# Reshaping a minibinder for molybdopterin-guanine dinucleotide biosynthesis protein B

On one face of bacterial molybdopterin-guanine dinucleotide biosynthesis protein B, a cluster of lysines and arginines lies beside a patch of nonpolar side chains. This surface, built mostly from loops, is where our 88-residue minibinder sits.

Target sequence: MVKKPAICLISGFSGSGKTTLVEKLLCYLKEKGIAAATAKHRRKKVEVDTPGKDTWRHRRAGAVATFFANGDELVIFRDSPAEGVTPDFLAGLCPEGTALLLVEGWKGESGYPRVEVLRAGETPMLAEGTICIAVEDAAARIEGVTVLHRDDAKAIADLIVKKVLEP

Starting binder: SLLTVKEPGLELTEDQLEKLHEEIQKNKDELLAAHKAGLSHKIEVDGEPYFLQIFADRTDGEDIYEVKIDNDDDESVIVEVPLEGLNQ

Predicted structure:
Amino acid sequence: MVKKPAICLISGFSGSGKTTLVEKLLCYLKEKGIAAATAKHRRKKVEVDTPGKDTWRHRRAGAVATFFANGDELVIFRDSPAEGVTPDFLAGLCPEGTALLLVEGWKGESGYPRVEVLRAGETPMLAEGTICIAVEDAAARIEGVTVLHRDDAKAIADLIVKKVLEP
Amino acid sequence: SLLTVKEPGLELTEDQLEKLHEEIQKNKDELLAAHKAGLSHKIEVDGEPYFLQIFADRTDGEDIYEVKIDNDDDESVIVEVPLEGLNQ
């Protein structure tokens, strides 16, 4: 039976630095030999293909899936399932050997461990499953909450490994 | 009755603004308690989550707060919200 990756959300408000943190985490996890996948969630549809390209035309014409084998990468466009997409559904799509799925955003989703990323002056949710807050201003303190600087990707990644991969 | 937009961003119809205003008023005690605790607060309107942070304390003699409202798509708007009842 193939082991599914563990899931950790990287949540925060607009402009909090989520994407930058995800990039730094991926770099550090790669150095440690930990295979990580990523996902991004949007509730509103955006166009991610280039209008007028062959793949865009195939999709517009009603293809149920469009594959683009592009050099050494594979792009897959397919419809979402009617019941919707969850982090667990996306974890099931990861390549064999993936240890961790980092999900950027989806702060309204419950039941998953998460890092809350904050700019100076922002307030945390302290949602169920929050393992730390990653802050721009190191002076922040909250009793009983692990606080790390959002630029300290090593410390944040080590915490994710400890709390999410090796609980 | 409607939320007053201070800084645009997240685009909301007049109907959505009215529903958000109503839901904020329904949850005002929880929102103000979260603010005092240094926490943001989640509400839902028509199945959509919104995340609220109070930025500014009330104006002199008026219970008006600046609130940042984020949706789950990284879009936000700053509004002024009257939140009566905790001044006295």
């Amino acid at each position: 039976m193939v082991k599914k990756p563990a899931i950790c959300l990287i949540s925060g408000f607009s402009g909090s630095g989520k994407t930058t943190l995800v990039e730094k985490l991926l770099c550090y996890l790669k150095e440690k030999g930990i295979a990580a996948a990523t996902a991004k969630h949007r509730r509103k549809k955006v166009e991610v293909d280039t209008p007028g390209k062959d793949t865009w035309r195939h999709r517009r014409a009603g293809a149920v899936a469009t594959f683009f084998a592009n050099g050494d990468e594979l792009v897959i466009f397919r419809d979402s399932p009617a019941e919707g997409v969850t982090p667990d559904f996306l974890a099931g799509l990861c390549p064999e050997g993936t240890a961790l799925l980092l999900v950027e955003g989806w702060k309204g989703e419950s039941g998953y461990p998460r890092v809350e990323v904050l700019r100076a002056g922002e307030t945390p949710m302290l949602a169920e499953g929050t393992i730390c807050i990653a802050v721009e201003d190191a002076a922040a303190r909250i009793e009983g909450v692990t606080v790390l600087h959002r630029d300290d990707a090593k410390a944040i990644a080590d915490l994710i490994v400890k709390k999410v991969l090796e609980p | 009755s409607l939320l007053t937009v201070k800084e645009p961003g997240l685009e909301l119809t007049e109907d959505q603004l009215e529903k958000l205003h109503e839901e904020i008023q329904k949850n005002k005690d929880e929102l103000l308690a979260a603010h005092k605790a240094g926490l943001s607060h989640k509400i839902e309107v028509d199945g959509e989550p919104y995340f609220l942070q109070i930025f500014a304390d009330r104006t002199d003699g008026e219970d008006i707060y600046e609130v940042k409202i984020d949706n789950d798509d990284d879009e936000s708007v700053i509004v002024e919200v009257p939140l009566e009842g905790l001044n006295q």

Each round makes replacements in the baseline, the best design so far. All structures and binding effects here are computed estimates that only experiments could confirm.

## Round 1: F51→Q + D70→E

The binder's F51 rests against target F13, K107, G108 and M125, and its D70, on the next strand, also touches F13. In silico, the variant's affinity falls far below the baseline's.

No reliable bound model emerges. Losing aromatic packing could contribute, but the two replacements cannot be judged separately.

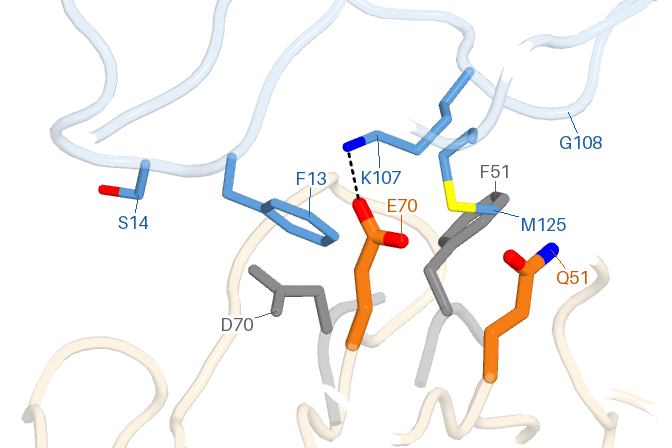
Binder D70→E and F51→Q, with old side chains gray, new ones orange, and target F13, S14, K107, G108 and M125 blue. Each close-up shows one of several predicted models, with close polar atoms joined by dashes; the text goes by what most predictions agree on, which may be fewer bonds.

## Round 2: L39→F + K68→E

Binder loop residue L39 lies against target P124 and L126, while strand residue K68 forms a salt bridge with target E122. With these replacements, the binder is expected to underperform the baseline.

F39 keeps the same partners. E68 touches target F13 and pairs with R119, but sits near E122, where repulsion may outweigh those gains.

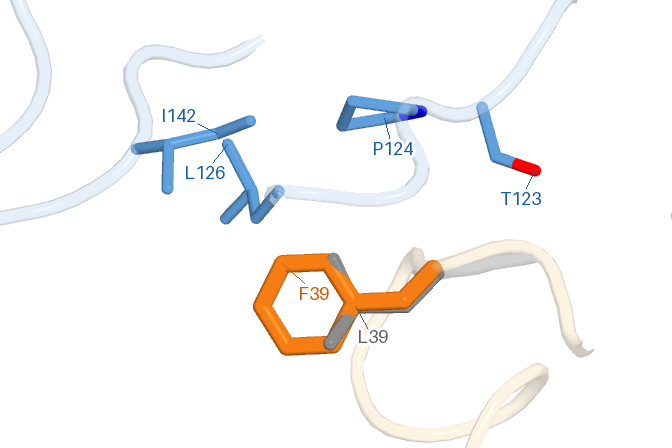
Binder L39→F beside target T123, P124, L126 and I142.

## Round 3: H41→Y + K68→L

Binder strand residue H41 has no consistent target contact, and K68 pairs with target E122. Introducing the replacements leaves predicted affinity about unchanged, so neither is kept.

Y41 finds no steady partner, while L68 leans on target F13. That packing may help offset the lost salt bridge.

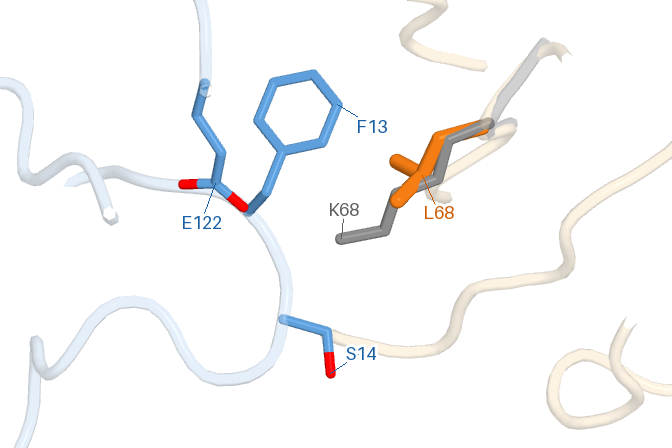
Binder K68→L near target F13, S14 and E122.

## Round 4: S40→W + F51→L

The binder's loop residue S40 hydrogen-bonds to target T123 and P124, and its F51 covers target F13 and M125. Computed affinity drops sharply from the baseline.

The bound arrangement is uncertain. Tryptophan may be too bulky for serine's close fit, though the leucine could also be responsible.

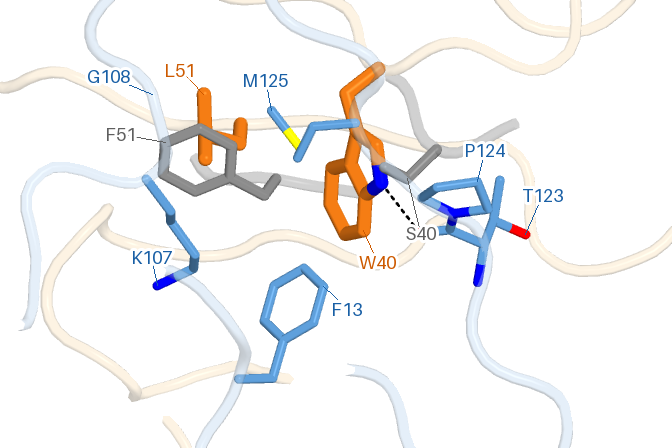
Binder S40→W and F51→L with target F13, K107, T123, P124 and M125.

## Round 5: S40→A + D70→Y

The hydroxyl of binder S40 bonds to the backbone of target P124, and binder D70 touches target F13. A binder carrying this pair is predicted to trail the baseline.

It cannot be placed with confidence. Alanine lacks the hydroxyl and tyrosine trades charge for bulk, so either could be costly.

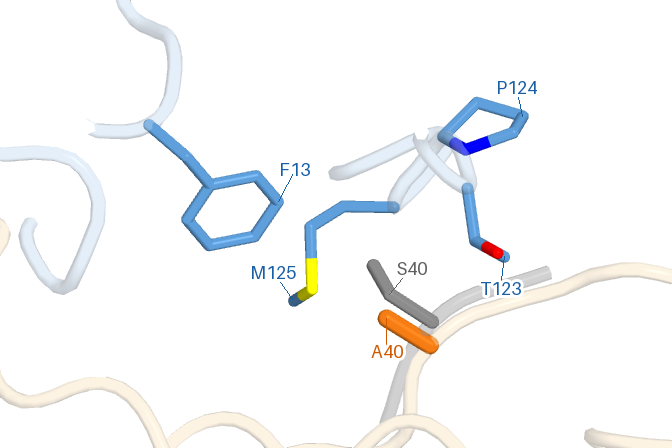
Binder S40→A near target F13, T123, P124 and M125.

## Round 6: L32→A + D70→E

Binder helix residue L32 makes no regular target contact, whereas D70 meets target F13. These replacements leave modelled affinity roughly where it was, and the baseline stays.

The longer E70 reaches target K107 and the backbone of S14. Meanwhile, binder D72 and D73 lose salt bridges to target K107 and R42, so gains and losses may cancel.

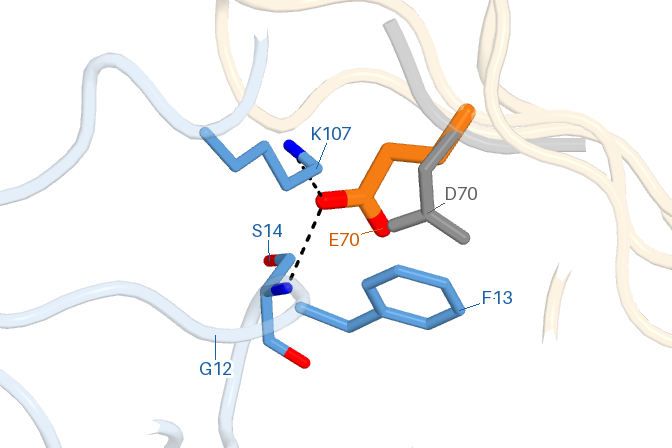
Binder D70→E with target G12, F13, S14 and K107.

## Round 7: F51→I + D74→Y

Binder F51 sits on the nonpolar patch, and strand residue D74 touches target S14 while bridging K18 and K40. In silico, affinity declines steeply relative to the baseline.

There is no dependable complex to inspect. Removing a carboxylate from two lysines is a plausible cost, as is altered packing at position 51.

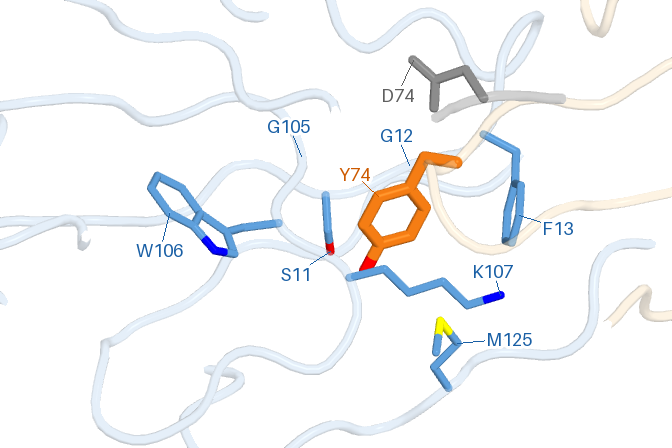
Binder D74→Y, shown with target G12, F13, W106 and K107.

## Round 8: K42→L + N71→D

On the binder's strands, K42 only grazes target G108, and N71 bonds through its backbone to target K107. With both replaced, the binder is expected to bind less well than the baseline.

L42 has no lasting contact, and D71 retains the backbone bond. Binder E75 loses its salt bridge to target K44, suggesting an indirect cost.

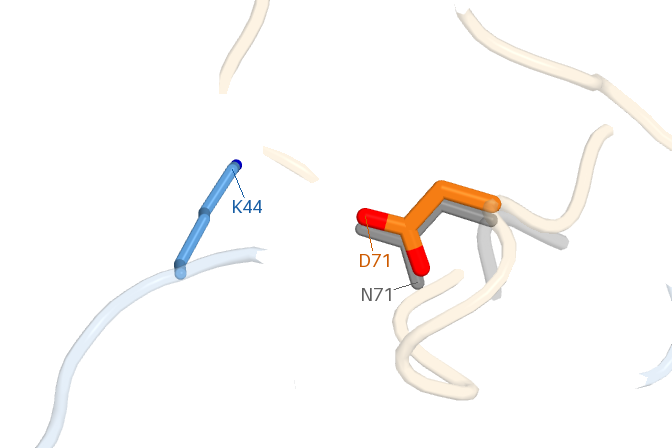
Binder N71→D with target K44.

## Round 9: F51→W + D72→E

Binder F51 shares target K107 and G108 with loop residue D72, which bonds to both and also touches target R43 and W106. Enlarging the two makes little difference to predicted affinity, and neither is retained.

W51 keeps phenylalanine's partners, while E72 holds only the G108 bond. New salt bridges from binder D74 and E75 to target K107 and R42 may compensate.

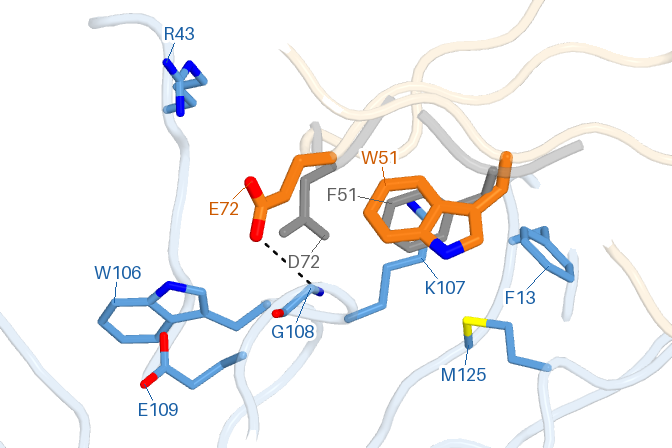
Binder D72→E and F51→W among target F13, R43, W106, K107, G108 and M125.

## Round 10: E48→K + P49→V

Both binder strand residues engage target R43, E48 through charge and P49 through packing. The variant's computed affinity is far weaker than the baseline's.

Its placement is unresolved. Lysine may repel the arginine, and losing proline may loosen the local backbone.

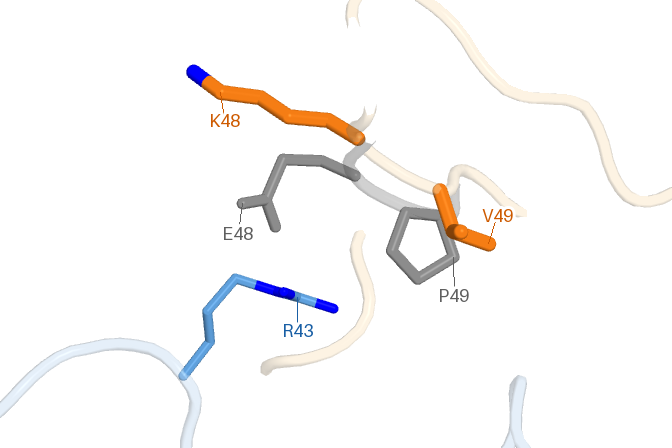
Binder E48→K and P49→V beside target R43.

## Round 11: F51→L + Q53→E

Binder F51 and Q53 meet target F13 from the same strand, and Q53 also hydrogen-bonds to target T123. With this pair, predicted binding falls far short of the baseline.

No trustworthy arrangement appears. Glutamate cannot donate hydrogen bonds as glutamine does and might be repelled by target E122, but leucine's share is unknown.

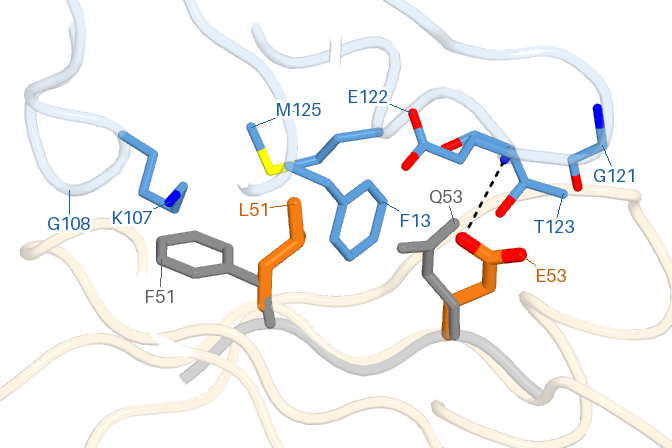
Binder Q53→E and F51→L with target F13, E122, T123 and M125.

## Round 12: G38→L + E48→K

Binder loop residue G38 brushes target T123 and P124, and E48 pairs with target R43. Introducing these replacements decreases predicted affinity.

L38 remains peripheral, K48 has no stable partner, and binder G47 loses its backbone bond to R43. As in round 10, a positive charge seems poorly suited here.

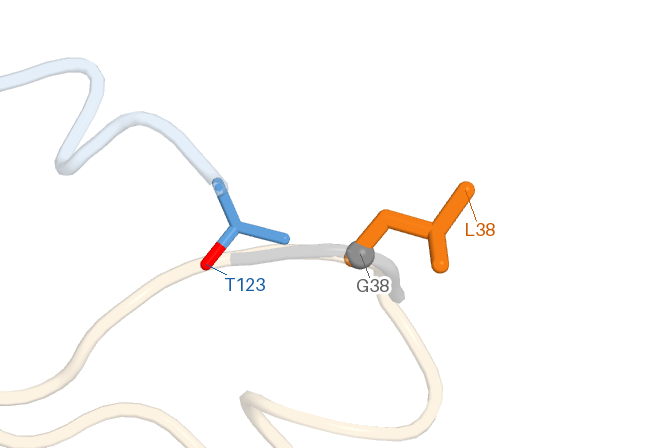
Binder G38→L near target T123.

## Round 13: F51→Q + F55→L

Binder F51 contacts target F13, K107, G108 and M125, while F55, further along the strand, has no steady partner. In silico, affinity improves, and this variant becomes the baseline.

Q51 still lies against F13, K107 and M125, and binder P49 now reaches G108. L55 makes no consistent contact, and binder E48 and D72 lose their salt bridges, so the contacts do not readily explain the gain.

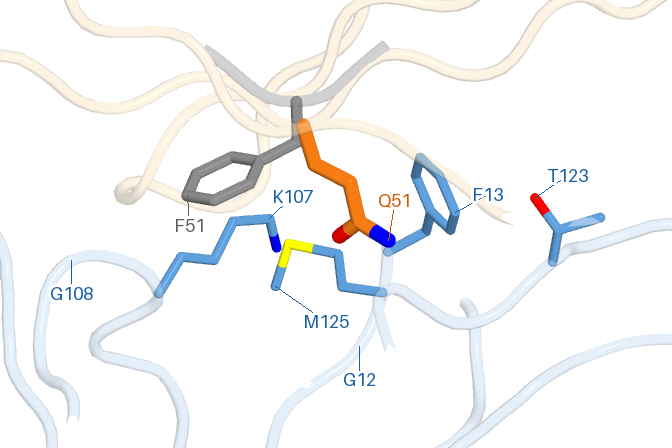
Binder F51→Q among target F13, K107, G108 and M125.

## Round 14: K42→L + D70→E

In the new baseline, binder K42 touches target M125, and binder D70 engages target F13, S14 and K107. With these replacements, the binder is predicted to outbind that baseline, so both carry forward.

L42 nestles against K107 and M125, and E70 keeps aspartate's bonds while adding packing against S14 and K107. A closer fit around K107 may be the reason. Neither replacement brought a gain in its earlier pairings, so context probably matters.

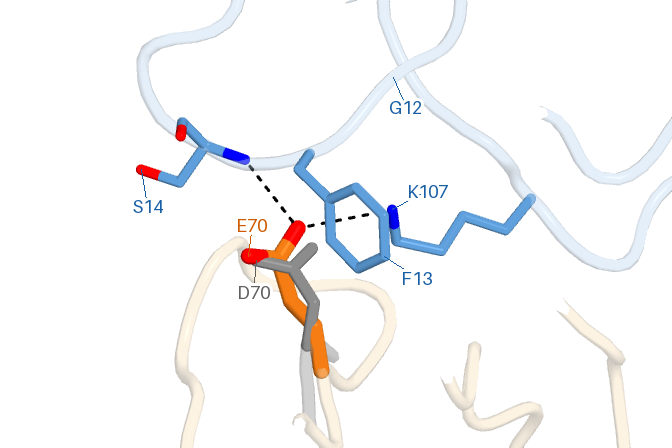
Binder D70→E beside target G12, F13, S14 and K107.

## Round 15: S40→I + K68→L

Binder S40 hydrogen-bonds to target T123 and P124, while binder K68 touches target F13 and pairs with E122, close to R119. Replacing them greatly decreases predicted affinity, and the baseline stands.

The binding geometry is uncertain. Since K68→L was tolerated in round 3, losing serine is the likelier cause, although the surrounding sequence differs.

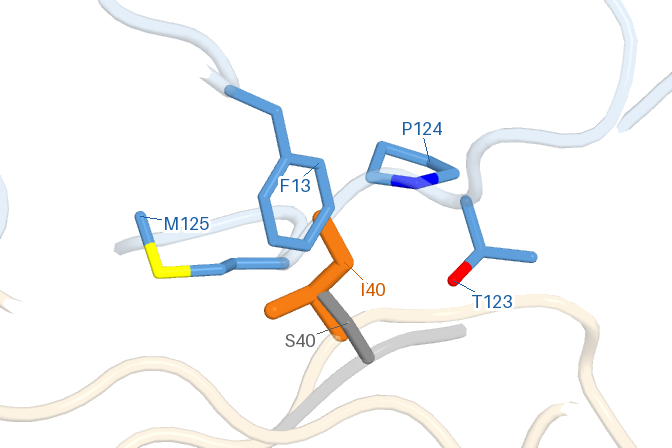
Binder S40→I, laid onto the earlier design's pose, with target F13, T123, P124 and M125.

## The best design: K42→L + F51→Q + F55→L + D70→E

The round 14 design has a confidently modelled interface and is predicted to bind far better than the start. It contains the very pair that fared so poorly in round 1, which suggests that L42, L55 or both change how that pair fits.

Final binder: SLLTVKEPGLELTEDQLEKLHEEIQKNKDELLAAHKAGLSHLIEVDGEPYQLQILADRTDGEDIYEVKIENDDDESVIVEVPLEGLNQ

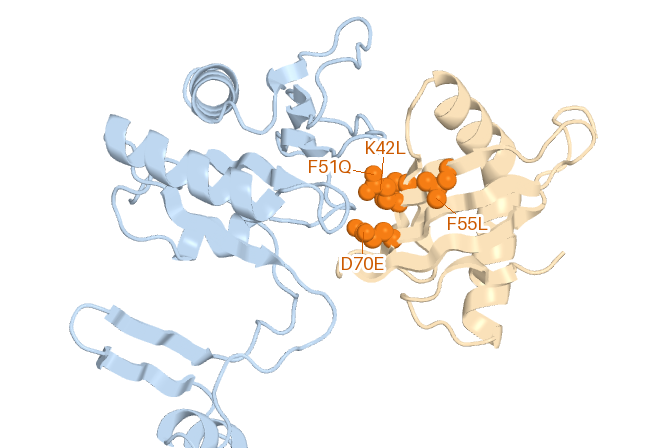
The final complex, with the target pale blue, the binder pale orange and side chains that differ from the start as orange spheres.

## What this target wants

The predictions favor a small hydrogen-bonding serine at binder position 40, with L39 and Q53 helping to hold the target loop around T123 and P124. Around target F13, K107 and M125, they favor binder L42, Q51 and E70 together, accompanied by L55. Position 51 need not be aromatic.

Over the basic cluster, they favor acidic binder residues: D74 for target K18 and K40, and E48, D72, D73 and E75 along target R42 to K44, with binder P49 packing against R43.

They argue against replacing S40, or placing lysine at 48, leucine or isoleucine at 51, glutamate at 53 or tyrosine at 74. Each warning comes from paired replacements, so the individual blame remains an inference.